Target, a type II toxin-antitoxin system HicA family toxin from Nitrosomonadales: MKYCSCKEINALVKALVREGWSFCRGGKHGKLLEPSGKIVLTVPSSPSDHRAFLNFKRDVRHVLSSLAM

Starting nanobody: EVQLVESGGGLVQPGGSLRLSCAASGRTDRILRTGWFRQAPGKGRELVASIIIPIDLIYYPDSVEGRFTISRDNAKRMVYLQMNSLRAEDTAVYYCAAAPSMTNRFVYDYWGQGTQVTVSS

Here is the predicted structure of the unmutated complex.
């Protein structure tokens, strides 16, 4: 399944979904929900530049750190 | 399958430094996390460093933070552990470990055979 036109973001979302994260598309953007249901990330569908990947990567790092990963 | 081979262990004086290397071979494309563990005689195995590769999220326990540094070279399929300011209590067999998972810091699927580090005057 393709979650994002950015290859790097798509690969990261696929890895998280494989590990039990949930993805849903409820509007203009996708939502990625970690398994406990406490934290939701917005997934850009067609980001315009590489800064979107760096921002998404930072967001994932923050969530995994807060979950004692 | 994935094979891991550690190197760089040896005898070093207290306060000294040592760099361990972990060479990965095989189907390494699915590896998402690597780490270093150590096991001293009569003790349990303890995590001393880990990195989640796609996001470069690094963890150290308090016992080694500020002294040990994990790094990687993707082109060479290498992971390193730089150990500075070594103490006698760092004496252990050090293991490289790898996992196809980002979300459990302590569970690893692949292990090297270990390399001995001895800190003694």
């Amino acid at each position: 399944m393709k979650y994002c036109s950015c290859k790097e973001i798509n690969a990261l979302v696929k890895a998280l979904v494989r590990e039990g994260w949930s993805f849903c598309r409820g509007g203009k953007h996708g939502k990625l929900l970690e398994p406990s249901g406490k934290i939701v990330l917005t997934v850009p569908s067609s980001p315009s530049d590489h800064r979107a990947f760096l921002n998404f990567k930072r967001d994932v790092r923050h969530v995994l750190s807060s979950l004692a990963m | 399958e994935v094979q891991l081979v550690e190197s760089g262990g040896g005898l070093v004086q207290p306060g000294g430094s040592l760099r361990l290397s972990c060479a990965a071979s095989g189907r390494t494309d699915r590896i998402l996390r690597t780490g270093w563990f150590r096991q001293a005689p009569g003790k349990g195995r303890e995590l001393v460093a880990s990195i989640i590769i796609p996001i470069d999220l690094i963890y150290y326990p308090d016992s080694v933070e500020g002294r040990f540094t994990i790094s990687r070279d993707n082109a060479k399929r290498m992971v390193y552990l730089q150990m500075n300011s070594l103490r006698a209590e760092d004496t252990a067999v050090y293991y490289c470990a790898a996992a196809p998972s980002m979300t459990n810091r302590f569970v690893y699927d692949y292990w090297g055979q270990g390399t001995q580090v001895t800190v003694s005057s």

The target site comprises helical residues L12, A15, L16, E19, K57, V60, R61, L64 and S65, plus loop residues W21, A68 and M69. Numbering runs sequentially along each chain, and mutations always belong to the binder. All structures and outcomes here are computed, not measured.

## Variant 1

Should I worry about binding with I52L/I55F/R105S?

Result: Yes, binding is predicted to worsen from the starting design, which remains the current lead. In CDR2, I52 grazes the target, while I55 nestles against target L12, K57, V60 and R61. In CDR3, R105 hydrogen-bonds to the backbone of target A68 and M69. The variant has no reliable pose, so the cause is unclear.

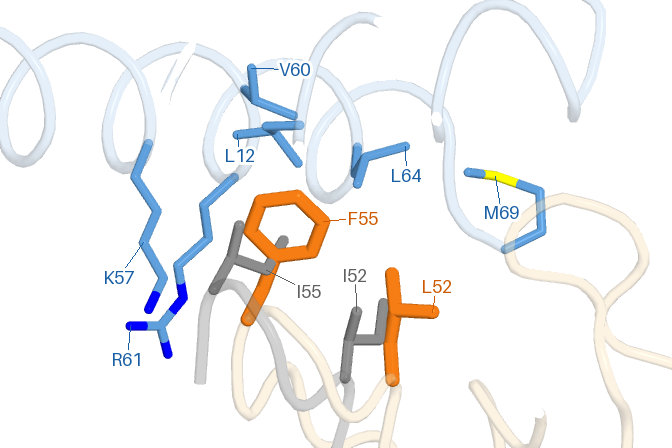
I55F and I52L beside target L12, V60, R61 and L64, with old side chains gray, new ones orange and target residues blue. In every panel, a dashed line is a polar contact in that particular model; only those that persist from model to model count as bonds in the text.

## Variant 2

How would you categorise I55V/M102L/N104G?

Result: Affinity-reducing, by prediction. Valine shortens side chain 55, leucine reshapes CDR3's contact with target L12 and L16, and glycine removes a marginal neighbour of target M69. No dependable pose emerges to separate these effects.

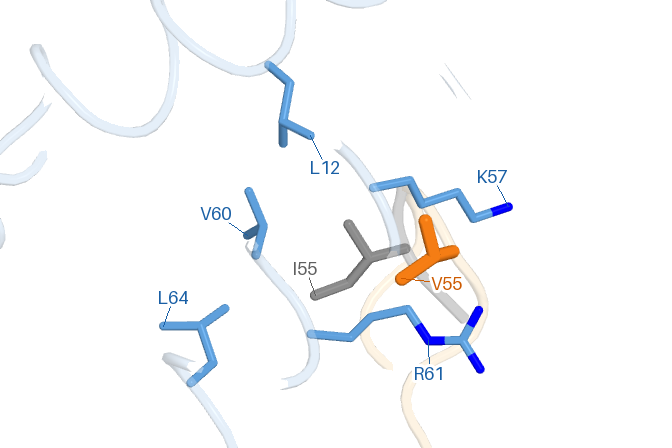
I55V, laid onto the earlier pose, with target L12, V60 and R61.

## Variant 3

How does I55L/L57Y/S101R affect recognition of the target?

Result: Predicted recognition improves, making this the current lead. L55 keeps isoleucine's packing and its backbone hydrogen bond to target R61. The larger Y57 extends its reach from target L64 to R61 and S65. R101 rests against target E19, replacing serine's hydrogen bond. Broader coverage plausibly helps, though the mutations share the credit.

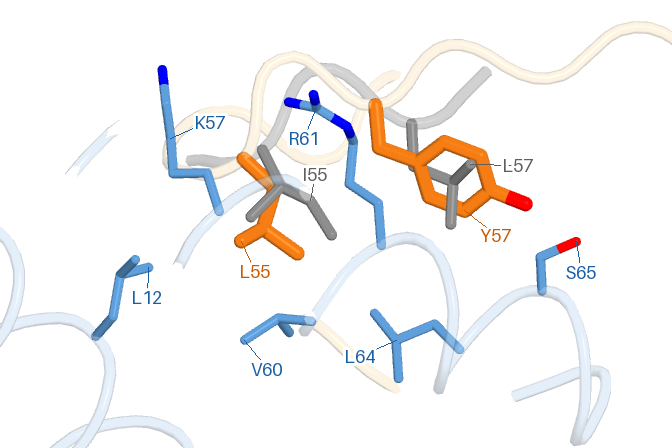
I55L and L57Y with target L12, R61, L64 and S65.

## Variant 4

Should I worry about binding with L55Y/Y57L/R105Q?

Result: Yes, predicted binding is far worse, with no trustworthy pose. Tyrosine may crowd the space at 55, leucine may surrender Y57's wider reach, and glutamine shortens the side chain lying on target A68 and M69.

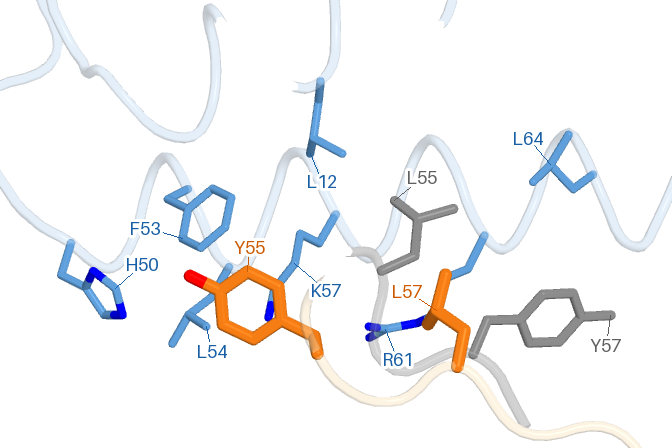
L55Y and Y57L, laid onto the earlier pose, with target L12, K57, R61 and L64.

## Variant 5

How would you categorise L55M/R101T/R105K?

Result: Strongly affinity-reducing, by prediction. Branched L55 becomes flexible methionine, and the arginines against target E19 and A68/M69 are both replaced. Without a credible pose, no mutation can be singled out.

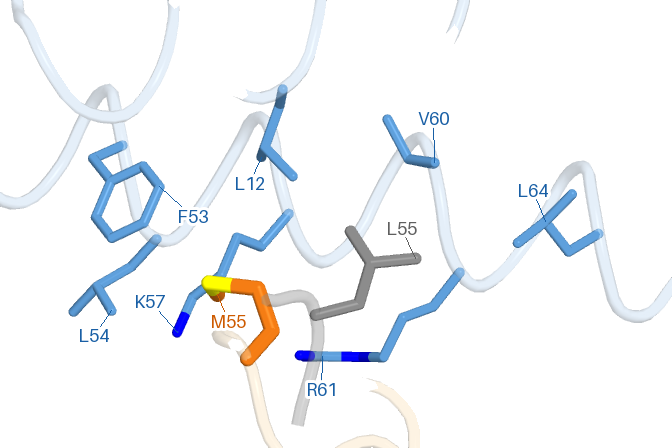
L55M, laid onto the earlier pose, with target L12, V60 and R61.

## Variant 6

How does N104G affect recognition?

Result: Modelled recognition improves, and this becomes the current lead. Position 104 only brushes target M69 before and after, and binder R105 stops packing on M69. Contacts do not explain the gain, but glycine may let CDR3 bend more comfortably.

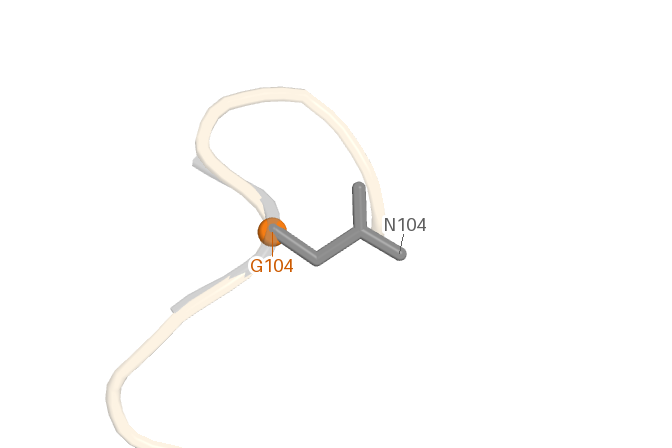
N104G, with no target residue close enough to draw.

## Variant 7

Should I worry about binding with R30S?

Result: Yes, binding is predicted to worsen. CDR1's R30 lies near the like-charged target R18 in the starting design, so removing it might seem helpful. However, it has no stable target contact in the current lead, nor does serine, leaving the loss unexplained.

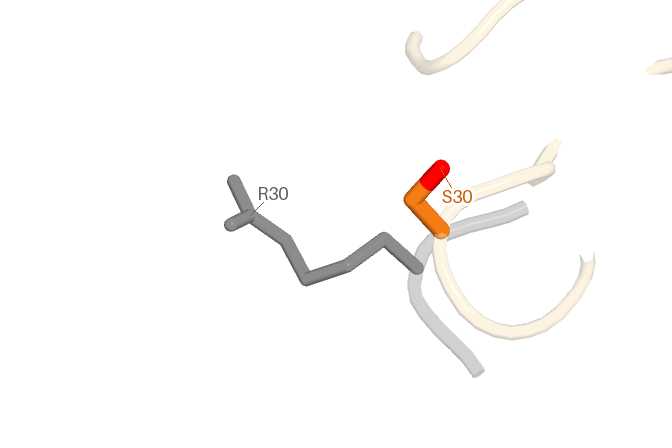
R30S, with no target residue close enough to draw.

## Variant 8

How would you categorise R105K?

Result: Affinity-reducing, by prediction. Lysine keeps the charge but packs on target M69 instead of A68, while binder L55 gains packing on target R61. Arginine's longer reach and flat tip may matter beyond charge alone.

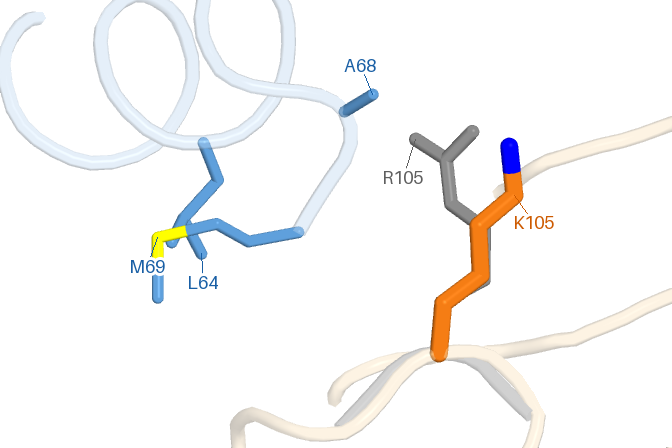
R105K with target L64, A68 and M69.

## Variant 9

How does M102E affect recognition?

Result: Predicted recognition suffers badly, and no convincing pose remains. M102 covers target L12, A15 and L16, with its backbone hydrogen-bonded to E19. Glutamate would put a negative charge on a hydrophobic patch beside another acid, probably a costly combination.

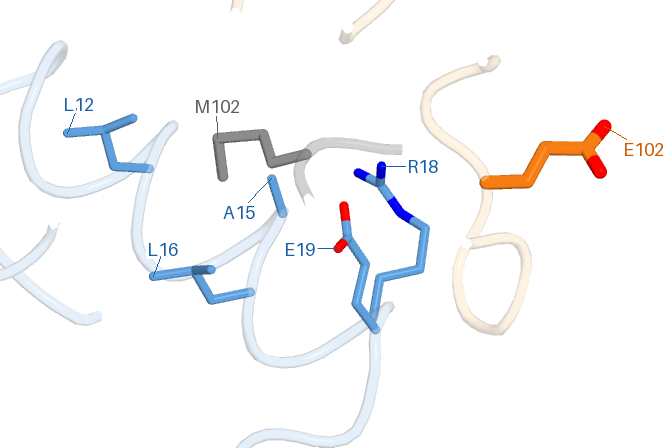
M102E, laid onto the earlier pose, with target L12, A15, L16 and E19.

## Variant 10

Should I worry about binding with I52T/M102L/R105L?

Result: Yes, computed binding is far worse, and the pose is uncertain. I52 only skims target L64, and leucine keeps 102 hydrophobic. Losing R105 from target A68 is a plausible cause, since even lysine falls short there.

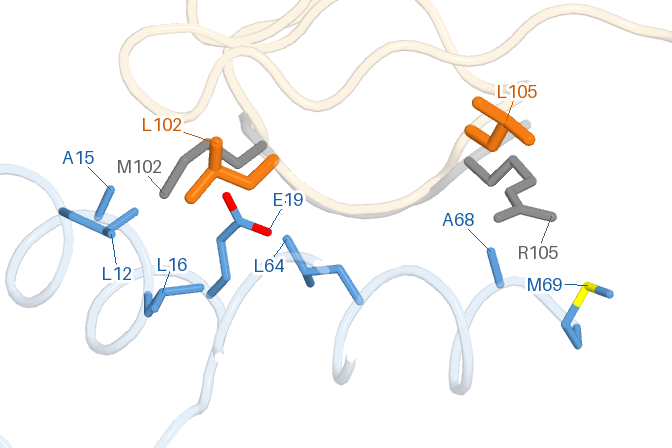
M102L and R105L with target L12, L16, A68 and M69.

## Variant 11

How would you categorise F106Y?

Result: Affinity-enhancing, by prediction, giving a new current lead. The mutation adds a hydroxyl to a CDR3 ring, but neither residue touches the target consistently. The benefit may be indirect.

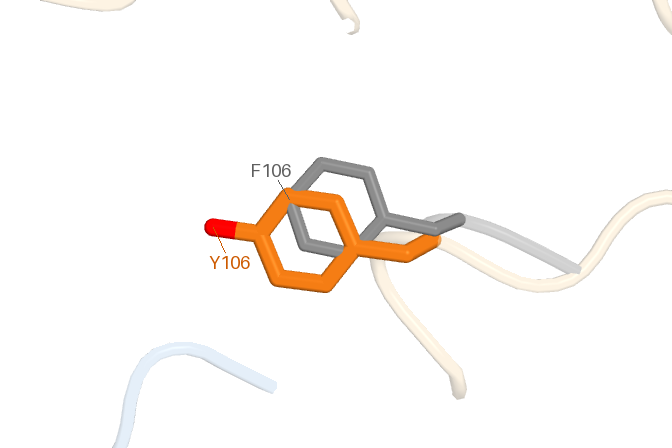
F106Y, with no target residue close enough to draw.

## Variant 12

How does D56L/T103D/R105S affect recognition?

Result: Predicted recognition suffers badly, with no reliable pose. Leucine cannot keep D56's salt bridge to target K57. Aspartate replaces T103, a hydrogen-bond partner of target E19, with a charge likely to repel it. Serine has little bulk to offer target A68 and M69. Any of these could contribute.

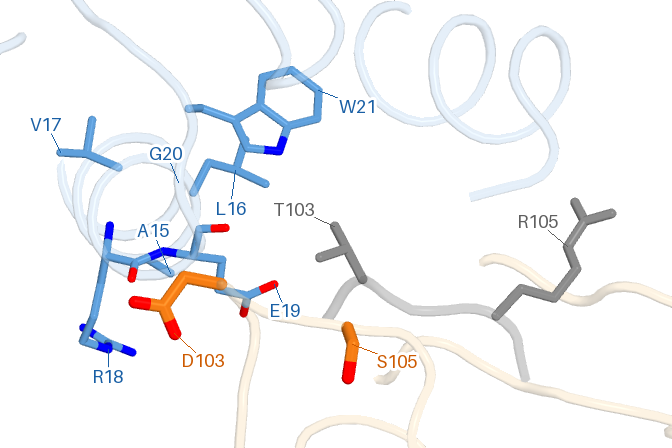
T103D and R105S, laid onto the earlier pose, with target L16, E19 and W21.

## Variant 13

Should I worry about binding with I52T/P54A/M102L?

Result: No, binding is predicted to improve, and this becomes the current lead. T52 loses a faint contact with target L64, while A54, like proline, grazes target L12 and K57. L102 gives up target L12 but keeps A15, L16 and the backbone bond to E19. These contacts do not explain the gain. Variant 10 shares I52T/M102L, which casts suspicion on its R105L, although positions 54 and 106 also differ.

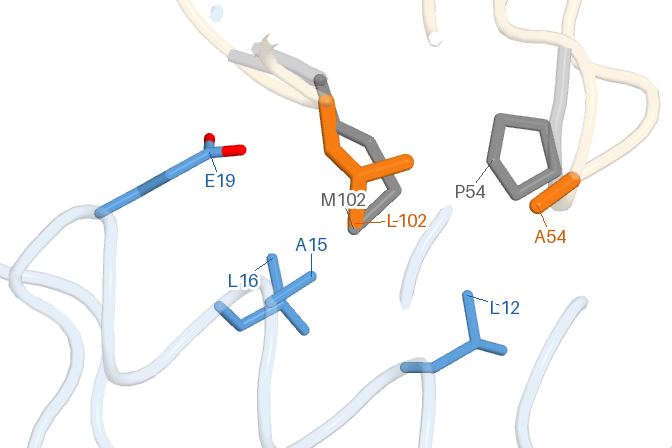
M102L and P54A with target L12, A15, L16 and E19.

## Variant 14

How would you categorise L32G?

Result: Strongly affinity-reducing, by prediction, with no dependable pose. CDR1's L32 makes only glancing contact with target E19, so it may matter more as support for the binding loops.

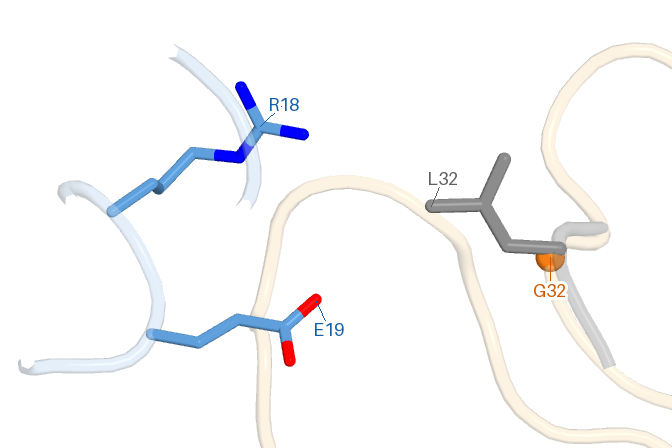
L32G, laid onto the earlier pose, with target R18 and E19.

## Variant 15

How does R105W affect recognition?

Result: Modelled recognition suffers badly, and the pose becomes uncertain. R105 lies along target A68 and M69, where a rigid, bulky, uncharged ring is apparently a poor substitute.

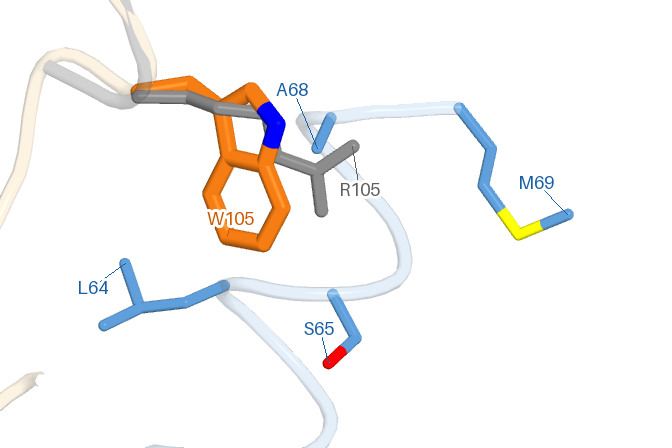
R105W with target L64, S65, A68 and M69.

## Variant 16

Should I worry about binding with R30S/L32G/P100R?

Result: Yes, predicted binding is far worse, with no credible pose. R30S and L32G each do harm alone. CDR3's P100 has no lasting target contact, and the effect of replacing it cannot be separated from theirs.

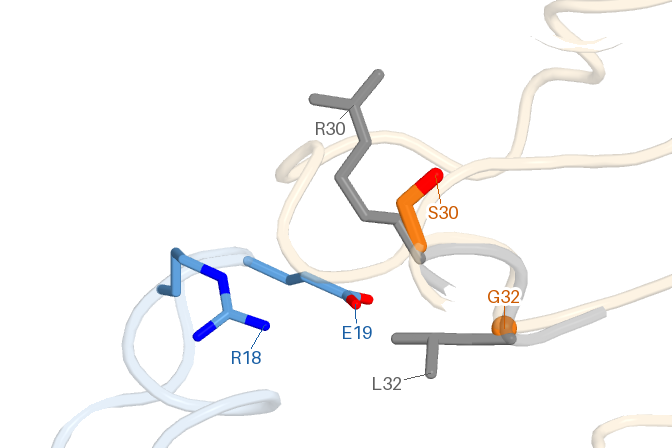
L32G and R30S, laid onto the earlier pose, with target R18 and E19.

## Variant 17

How would you categorise L32K/Y57G/R105G?

Result: Strongly affinity-reducing, by prediction. K32 grazes target A15 instead of E19. G57 trades packing on target R61, L64 and S65 for a faint touch of R61, and G105 loses target A68 and M69. Binder L102 and T103 also stop packing on target A15 and M69, respectively. L55 gains packing on target R61, but the overall loss of coverage probably outweighs it.

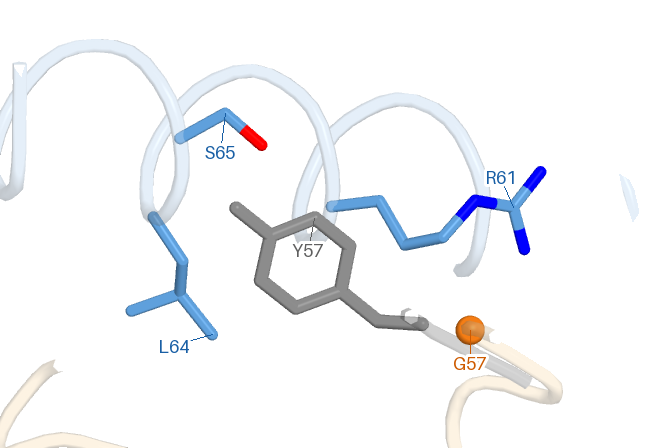
Y57G with target R61, L64 and S65.

## Variant 18

How does L55F affect recognition?

Result: Predicted recognition suffers badly, with no trustworthy pose. L55 fits against target L12, K57 and V60, a space that seems poorly shaped for an aromatic ring. That agrees with variants 1 and 4.

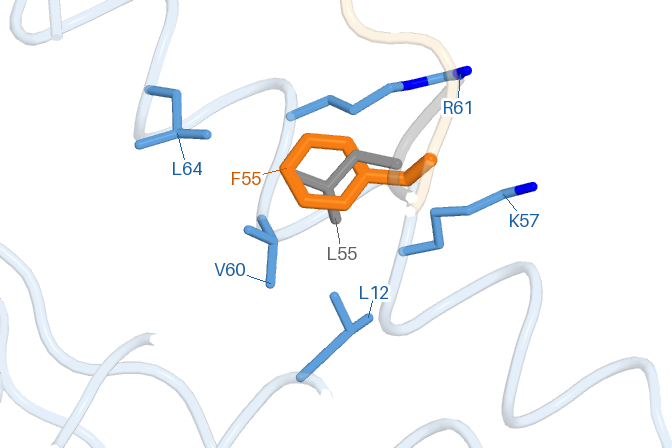
L55F with target L12, K57, V60 and R61.

## What the target wants

The best design is variant 13, carrying I52T/P54A/I55L/L57Y/S101R/M102L/N104G/F106Y. It has a confidently modelled interface and is predicted to bind far better than the start.

Final sequence: EVQLVESGGGLVQPGGSLRLSCAASGRTDRILRTGWFRQAPGKGRELVASITIALDYIYYPDSVEGRFTISRDNAKRMVYLQMNSLRAEDTAVYYCAAAPRLTGRYVYDYWGQGTQVTVSS

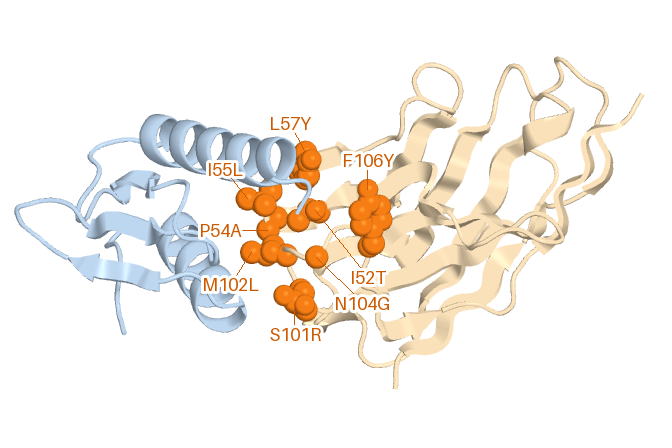
The final complex, with target pale blue, binder pale orange and side chains that differ from the start as orange spheres.

In CDR2, the predictions favor a branched aliphatic residue such as leucine at 55, against target L12, K57 and V60, with its backbone bonded to R61. Beside it, D56 supplies an acid for target K57, and Y57 spreads a broad ring over target R61, L64 and S65.

In CDR3, they favor a hydrophobic residue at 102 for target A15 and L16, and arginine at 105 for target A68 and M69. Target E19 is held by R101 packing, backbone bonds from 102 and 103, and T103's hydroxyl. The preferences at 56, 57, 101 and 103 are less certain because those positions change only in combinations.

The predictions argue against aromatics at 55, acids near target E19 and replacing R105. They also favor keeping R30 and L32 and adopting G104 and Y106, although all have little or no direct contact with the target.